User: What surface does this 66-residue minibinder cover on the CZB domain-containing protein from Alcaligenes xylosoxydans xylosoxydans?

Target: MEVRSTARIPFSLIFSRPAPFRLPATQVHDAKQVVPGLDSLLFPSGANQSLPPQLKEPSMNLDESIQKHAEWKLKFRSAISRKEQMDAETIGKDNCCQLGVWLYGEGKLKYSAKPEFGAIVQKHKAFHTEAGKIARLINSNQYEQAEKEMGTGTPYSQASSAVGAAIIAFKRHL

Starting binder: MSREERRARRLRRRLGRLYRRIKRGELSYVQAVEKVAERFGVSDSDARAYFVGYDEWADEEARRAQ

Here is the predicted structure of the unmutated complex.
């Protein structure tokens, strides 16, 4: 197992002047945040990575799930630019991704009584509904409309932010 | 300028160049993530986060320019 020696580069340094003064701009309105030492949706707090990981039997890596769902916008943009077809049916299902499998399996068994868990299920389903719509636009060669429907303030953008926020709220109440 | 700030600036420039290649269809998102992770010695997870952050920043800048 290789050991990496390079530390993370803080978002504030990457996107500072003349760079943007806010990090993931769309989530600022929907999520509580703290300036310097910030616990962003894309930068999970508290993890001390001093040891190389070995075999893990644990449940879901929820921080990675936030990132993977946020990455869909870039995956769609890549598909648009390369004029690639997407599996819209699978993308539109909330039970085919790693998070979805966990939500309807182990997660449900452990956490179904927690309201914050139910919120993840609801927001995640809504996200996949919207993602499926984007994939169908791409498959119909409606590339301009697909870009428009992923923009700020769209149902897709709101659903994407809501998944991240729901996961963060769930983690806070564990 | 500190070493950390110089590294962050290099990363931002690299992100921008790779991001534009994605938009032009010259490179896939997955390929771009791999290039950042390799070049800067960061995890795939961190590289993905950097691109997601850049994408949101670019959208916000485009929105503000309207």
């Amino acid at each position: 197992m290789e050991v990496r020696s390079t530390a993370r580069i803080p978002f504030s340094l990457i996107f500072s002047r003349p760079a943007p003064f806010r990090l993931p701009a769309t989530q600022v309105h929907d999520a509580k945040q703290v300036v310097p030492g910030l616990d962003s949706l894309l930068f999970p707090s508290g993890a001390n990575q001093s040891l190389p990981p070995q075999l893990k039997e644990p449940s879901m890596n929820l921080d990675e799930s936030i990132q993977k769902h946020a990455e869909w916008k870039l995956k769609f943009r890549s598909a648009i630019s390369r004029k690639e077809q997407m599996d819209a049916e699978t993308i539109g299902k909330d039970n085919c991704c790693q998070l979805g499998v966990w939500l309807y399996g182990e997660g449900k068994l452990k956490y179904s009584a927690k309201p914050e868990f139910g919120a993840i299920v609801q927001k995640h389903k809504a996200f996949h509904t919207e993602a499926g719509k984007i994939a169908r636009l791409i498959n119909s060669n409606q590339y301009e409309q697909a870009e428009k429907e992923m923009g700020t303030g769209t149902p897709y953008s709101q659903a994407s932010s809501a998944v991240g926020a729901a996961i963060i709220a769930f983690k806070r109440h564990l | 300028m500190s070493r950390e700030e110089r590294r962050a600036r290099r990363l931002r420039r690299r992100l921008g160049r790779l991001y534009r290649r994605i938009k032009r269809g010259e490179l896939s998102y997955v390929q771009a993530v791999e290039k950042v992770a390799e070049r800067f010695g960061v995890s795939d997870s961190d590289a993905r986060a950097y691109f997601v952050g850049y994408d949101e920043w670019a959208d916000e800048e485009a929105r503000r320019a309207q």

Reply: It covers a hydrophobic patch near the target's N-terminus (I9, F11, L13, I14, F15) and a largely polar helical face running from Q67 to R82, with L74 at its middle. The binder's first and third helices make most of the contacts. Every structure and binding outcome here is computed, not measured.

User: Binder K23, in helix 1, makes a backbone hydrogen bond to target S81, and W57, in helix 3, rests on target F15. What's the call on K23R+W57Y: keep, cut or indifferent?

Reply: Keep; predicted binding improves, and this variant becomes the parent sequence. R23 retains the bond, lies against target R77 despite their like charges, and forms a salt bridge with target E147. Y57 only grazes target R17. The bridge plausibly helps, though neither swap is isolated.

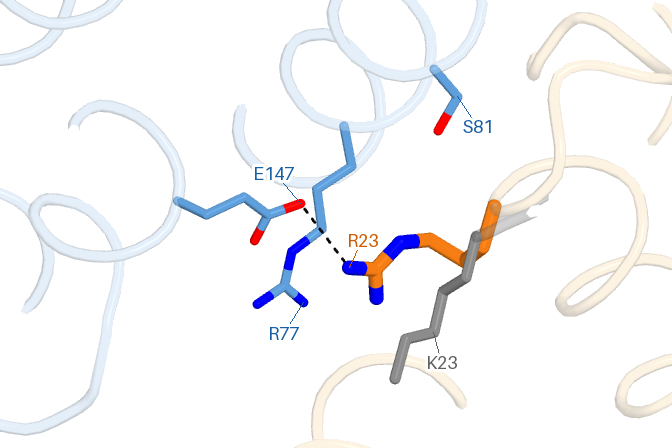
K23R near target R77, S81 and E147, with the old side chain gray, the new one orange and target residues blue. Only one of the repeated predictions is pictured each time, with dashes for its possible hydrogen bonds; the text follows the consensus of the predictions, so the two can differ.

User: Loop residue G25 hydrogen-bonds through its backbone to target R82, while G53, in helix 3, brushes target F11 and F15. What does G25I+G53A do to predicted affinity?

Reply: It lowers it sharply, and no reliable pose emerges. The loop may need a backbone shape that glycine allows and isoleucine resists, but this pair alone cannot assign blame.

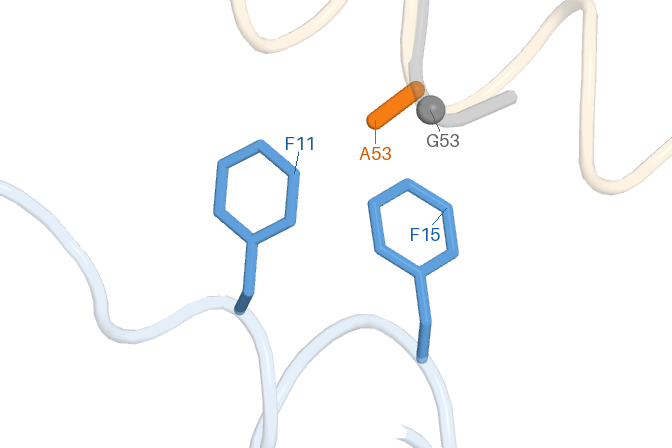
G53A, laid onto the parent pose, with target F11 and F15.

User: R23 contacts target R77, S81 and E147; S45, in helix 3, skims target Q67. Does R23K+S45N retain, exceed or fall short of the parent sequence's predicted binding?

Reply: It falls far short. N45 hydrogen-bonds to target Q67 and meets target E64, but K23 only grazes target S81. Losing arginine's salt bridge may outweigh those gains.

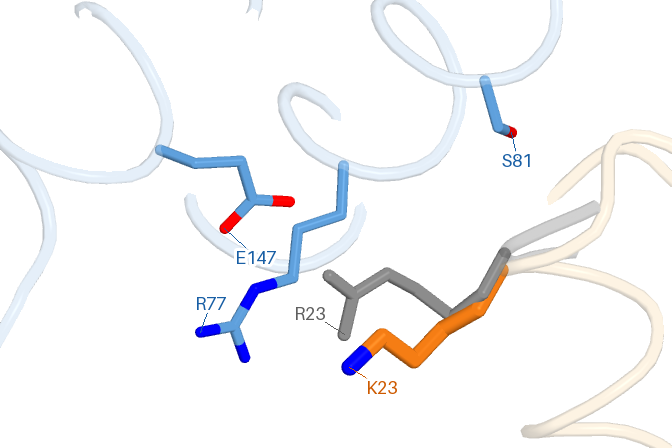
R23K with target R77, S81 and E147.

User: In helix 3, F51 scarcely reaches target L74, while D55 packs against it and forms salt bridges with target K73 and R77. Would F51T+D55N strengthen the modelled grip?

Reply: No, it is predicted to weaken greatly, with no dependable pose. Asparagine lacks the charge for those bridges, and threonine suits helices poorly; either could be responsible.

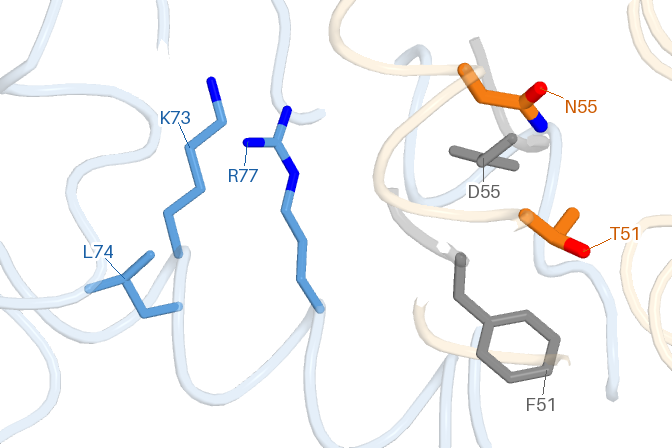
D55N and F51T with target K73, L74 and R77.

User: R23 pairs with target E147, and R48, in helix 3, with target E71. Is R23W+R48Y one to keep?

Reply: Cut it; predicted binding is far worse. The binder docks differently, with W23 on target A70, E71 and L74, and Y48 on target I66, G164 and I168. The two lost salt bridges probably help set the original orientation.

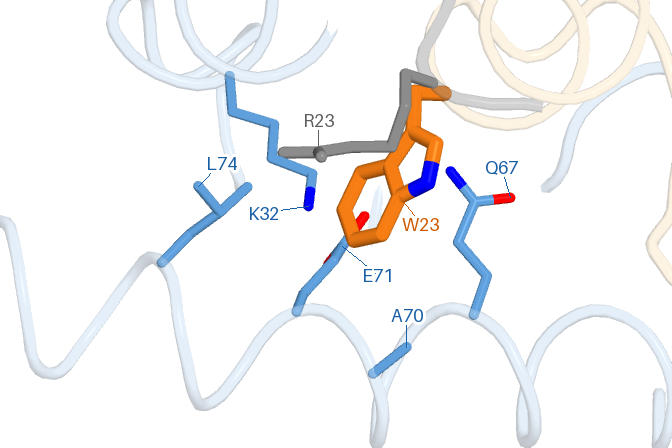
R23W, with the old binder laid onto the new pose, near target A70, E71 and L74.

User: I22, in helix 1, sits on target S78 and bonds through its backbone to target S81. D46, in helix 3, bridges to target R8. How does I22L+D46T affect affinity?

Reply: Predicted affinity drops steeply, and the binder's placement becomes uncertain. Removing the acid's charge or changing the side-chain branching at position 22 could each disturb the fit.

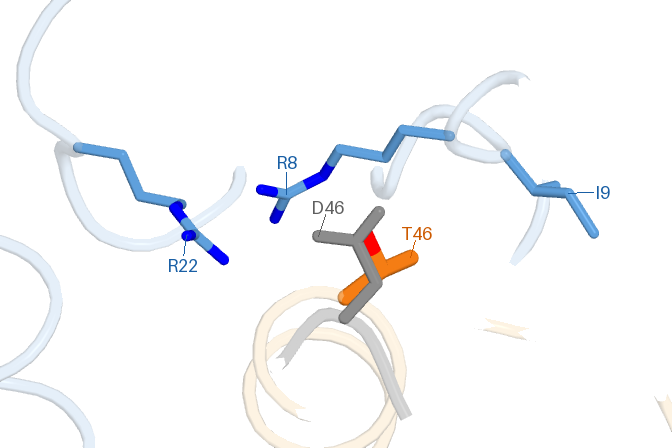
D46T, laid onto the parent pose, with target R8, I9 and R22.

User: R24, in helix 1, lightly touches target S81, as F51 does target L74. How does R24A+F51E compare with the parent sequence?

Reply: Its predicted binding falls far short, without a trustworthy pose. Such faint original contacts don't explain that. Perhaps a charge at position 51 upsets the binder's own packing.

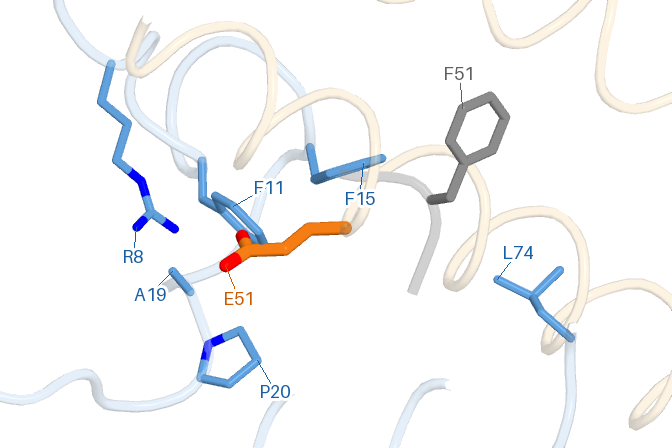
F51E, laid onto the parent pose, with target F11, F15 and L74.

User: In helix 3, Y54 lies against target F15, and Y57 grazes target R17. Would Y54F+Y57F tighten the grip?

Reply: No, the computed grip is much weaker. Both phenylalanines meet target F15, but G25 loses its bond to target R82, and Y29 leaves target K75. The hydroxyls may matter indirectly; the local contacts don't show why.

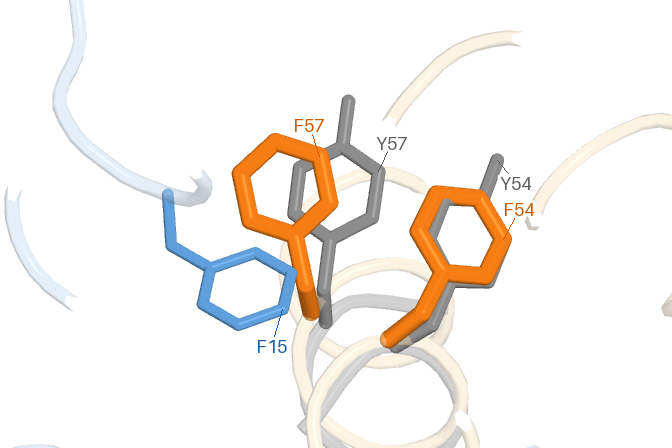
Y57F and Y54F, with the old binder laid onto the new pose, beside target F15.

User: F40, in helix 2, just reaches target S5, and Y54 covers target F15. Keep, cut or indifferent on F40E+Y54L?

Reply: Cut; predicted binding worsens greatly. E40 gains a backbone hydrogen bond to target T6 and L54 still meets target F15, but binder Y50 comes off target F11. Removing two aromatic rings may loosen the packing that supports the interface.

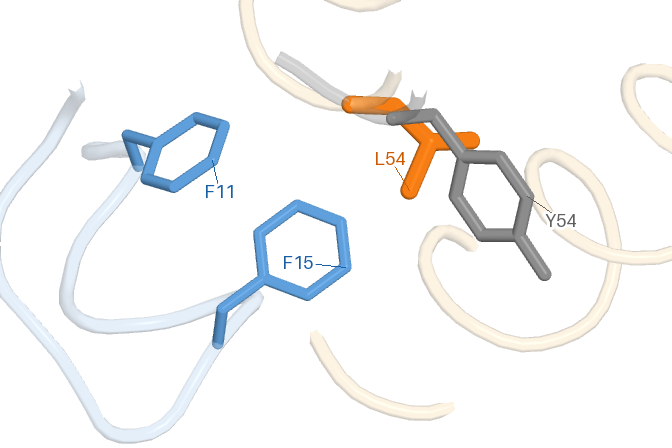
Y54L with target F11 and F15.

User: G53 brushes target F11 and F15, and its helix 3 neighbor E56 has no consistent contact in the parent sequence. What does G53A+E56N do to affinity?

Reply: It raises predicted affinity, so both swaps join the parent sequence. A53 nestles against both phenylalanines, and N56 hydrogen-bonds to target K73. Alanine probably fills a small gap and steadies the helix, though the credit may be shared. This also makes G25I the likelier culprit in the earlier pairing.

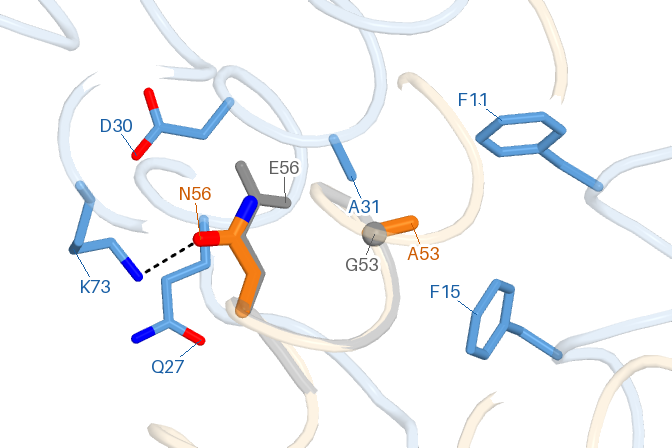
E56N and G53A, with the old binder laid onto the new pose, near target F11, F15 and K73.

User: Along helix 3, A49 sits on target F11 and Y54 on target F15. Does A49R+Y54R match, beat or trail the parent sequence?

Reply: It trails far behind in predicted binding, and no clear pose forms. Long, charged side chains probably suit this hydrophobic patch poorly.

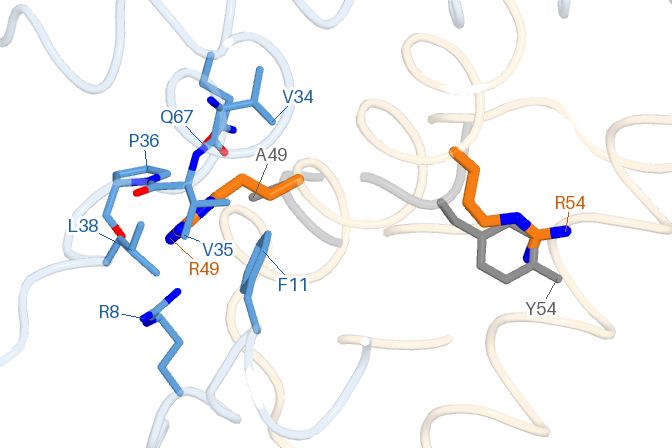
A49R and Y54R, laid onto the parent pose, with target R8, F11 and Q67.

User: A49 contacts target F11, while E60, further along helix 3, skims target P20. Would A49E+E60Y strengthen binding?

Reply: No, predicted binding weakens. E49 trades target F11 for a salt bridge with target R8 and contact with target Q67, while Y60 finds no lasting partner. The bridge may not repay the lost hydrophobic packing.

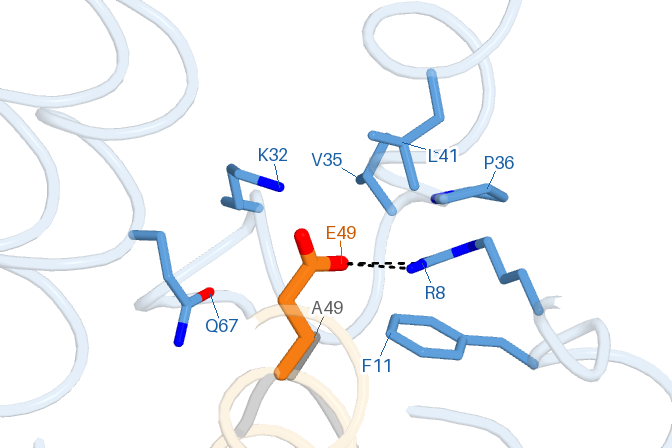
A49E with target R8, F11 and Q67.

User: E60 only skims target P20, and R64, near the binder's end, touches nothing consistently. What's the call on E60M+R64L?

Reply: Indifferent; predicted binding is about flat, so the parent sequence stays. M60 reaches target L41, binder V52 and A53 pick up target F43, and L64 remains unengaged. The added hydrophobic contact apparently brings little.

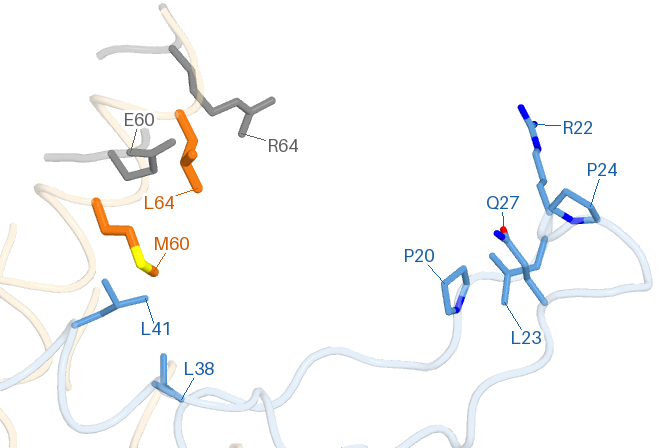
E60M and R64L with target P20 and L41.

User: In helix 3, D59 bridges to target K73 and R77, and E61 has no regular partner. What happens to affinity with D59E+E61A?

Reply: Computed affinity falls a long way. E59 keeps both bridges and A61 stays unengaged, but the pose shifts, parting binder S28 from target R82 and A49 from target F11. The longer acid may preserve its bridges only by displacing the binder.

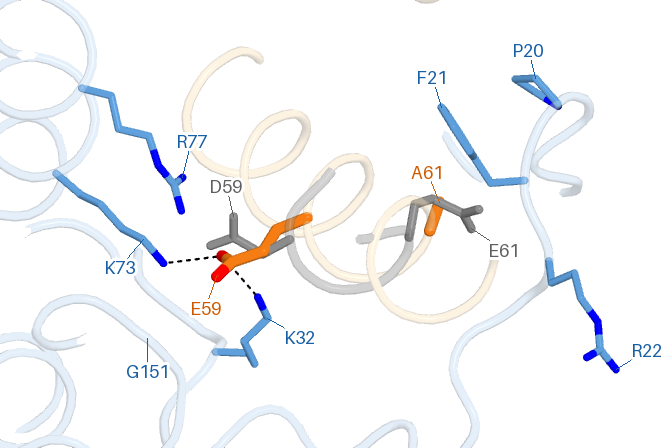
D59E and E61A with target K73 and R77.

User: R7, in helix 1, leans on target I9. Y50, in helix 3, contacts target I9, F11 and I14 and hydrogen-bonds to the I9 backbone. Does R7E+Y50F retain, exceed or fall short of the parent sequence's predicted binding?

Reply: It roughly retains it and is not carried forward. E7 still meets target I9, while F50 keeps only target F11 and I14. That suggests the ring matters more than its hydroxyl.

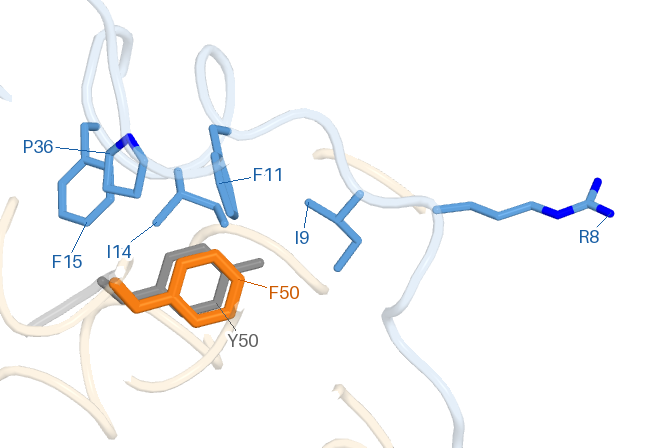
Y50F with target I9, F11 and I14.

User: With R7 on target I9 and R64 unengaged, would R7V+R64M improve the grip?

Reply: No, the predicted grip weakens greatly. V7 holds on to target I9 and M64 reaches target R17, but A49 loses target F11 and Y50 loses target I9. Helix 3 may sit less snugly, though which swap causes that is unclear.

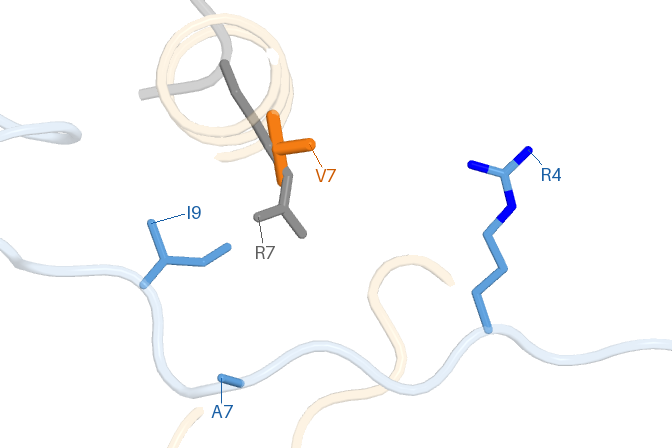
R7V with target R4, A7 and I9.

User: I22 engages target S78 and S81, while R64 has no stable contact. Keep, cut or indifferent on I22T+R64E?

Reply: Cut; expected binding is much worse. The pose shifts, T22 disengages, and binder E64 hydrogen-bonds to target S161. Binder Y19 and R23 also leave target L74 and R77, respectively. The smaller, polar threonine may fail to anchor helix 1.

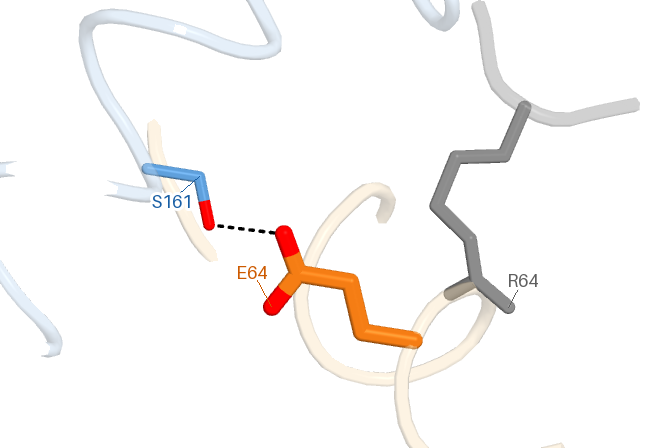
R64E, with the old binder laid onto the new pose, beside target S161.

User: Binder S45 now has no steady partner, and F51 scarcely reaches target L74. What does S45R+F51L do to affinity?

Reply: Predicted affinity rises, and both swaps are kept. R45 hydrogen-bonds to target Q67 through backbone and side chain, while L51 still only grazes target L74. Binder R12 and L15 gain target F15 and I22 gains target L74, as contacts with target R8 and I9 thin out. N45 makes similar bonds in a poorer variant, so repacking around the smaller leucine may contribute too.

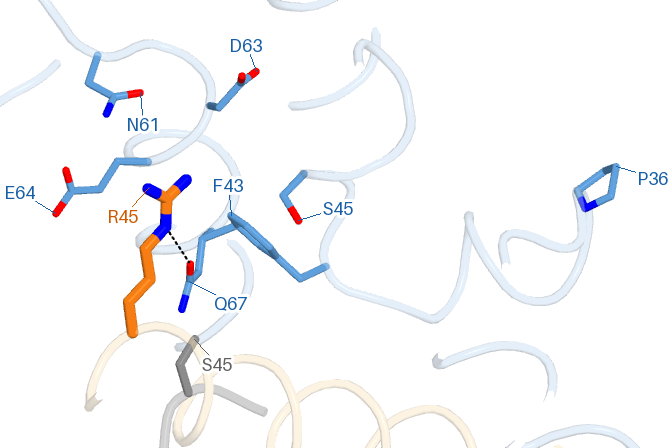
S45R with target D63, E64 and Q67.

User: Which design comes out best overall?

Reply: The one carrying K23R+S45R+F51L+G53A+E56N+W57Y, which is predicted to bind far better than the start.

Final binder: MSREERRARRLRRRLGRLYRRIRRGELSYVQAVEKVAERFGVSDRDARAYLVAYDNYADEEARRAQ

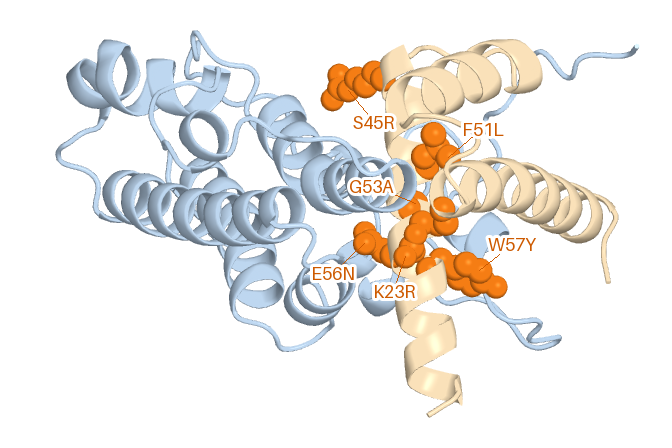
The final complex, with the target pale blue, the binder pale orange and side chains that differ from the start as orange spheres.

User: What does this target want from a binder?

Reply: Since the swaps come in pairs, each position's preference is an inference. Against target F11, I14 and F15, the predictions favor small nonpolar residues at binder positions 49 and 53, an aromatic ring at 50, and tyrosines at 54 and 57.

On the helical face they favor complementary charges: binder R48 for target E71, aspartates at 55 and 59 for target K73 and R77, and R23 reaching to target E147. Binder R45 and N56 add hydrogen bonds to target Q67 and K73. I22 supplies hydrophobic packing on target L74 and S78, G25 suits the loop by target R82, and position 51 fares best when hydrophobic.

The predictions disfavor charges at binder positions 49, 51 and 54, bulk at 25, aromatics in place of the bridging arginines, and neutralizing or lengthening the bridging aspartates. New contacts at the margins are not expected to make up for loosening the hold on the hydrophobic patch or the helical face.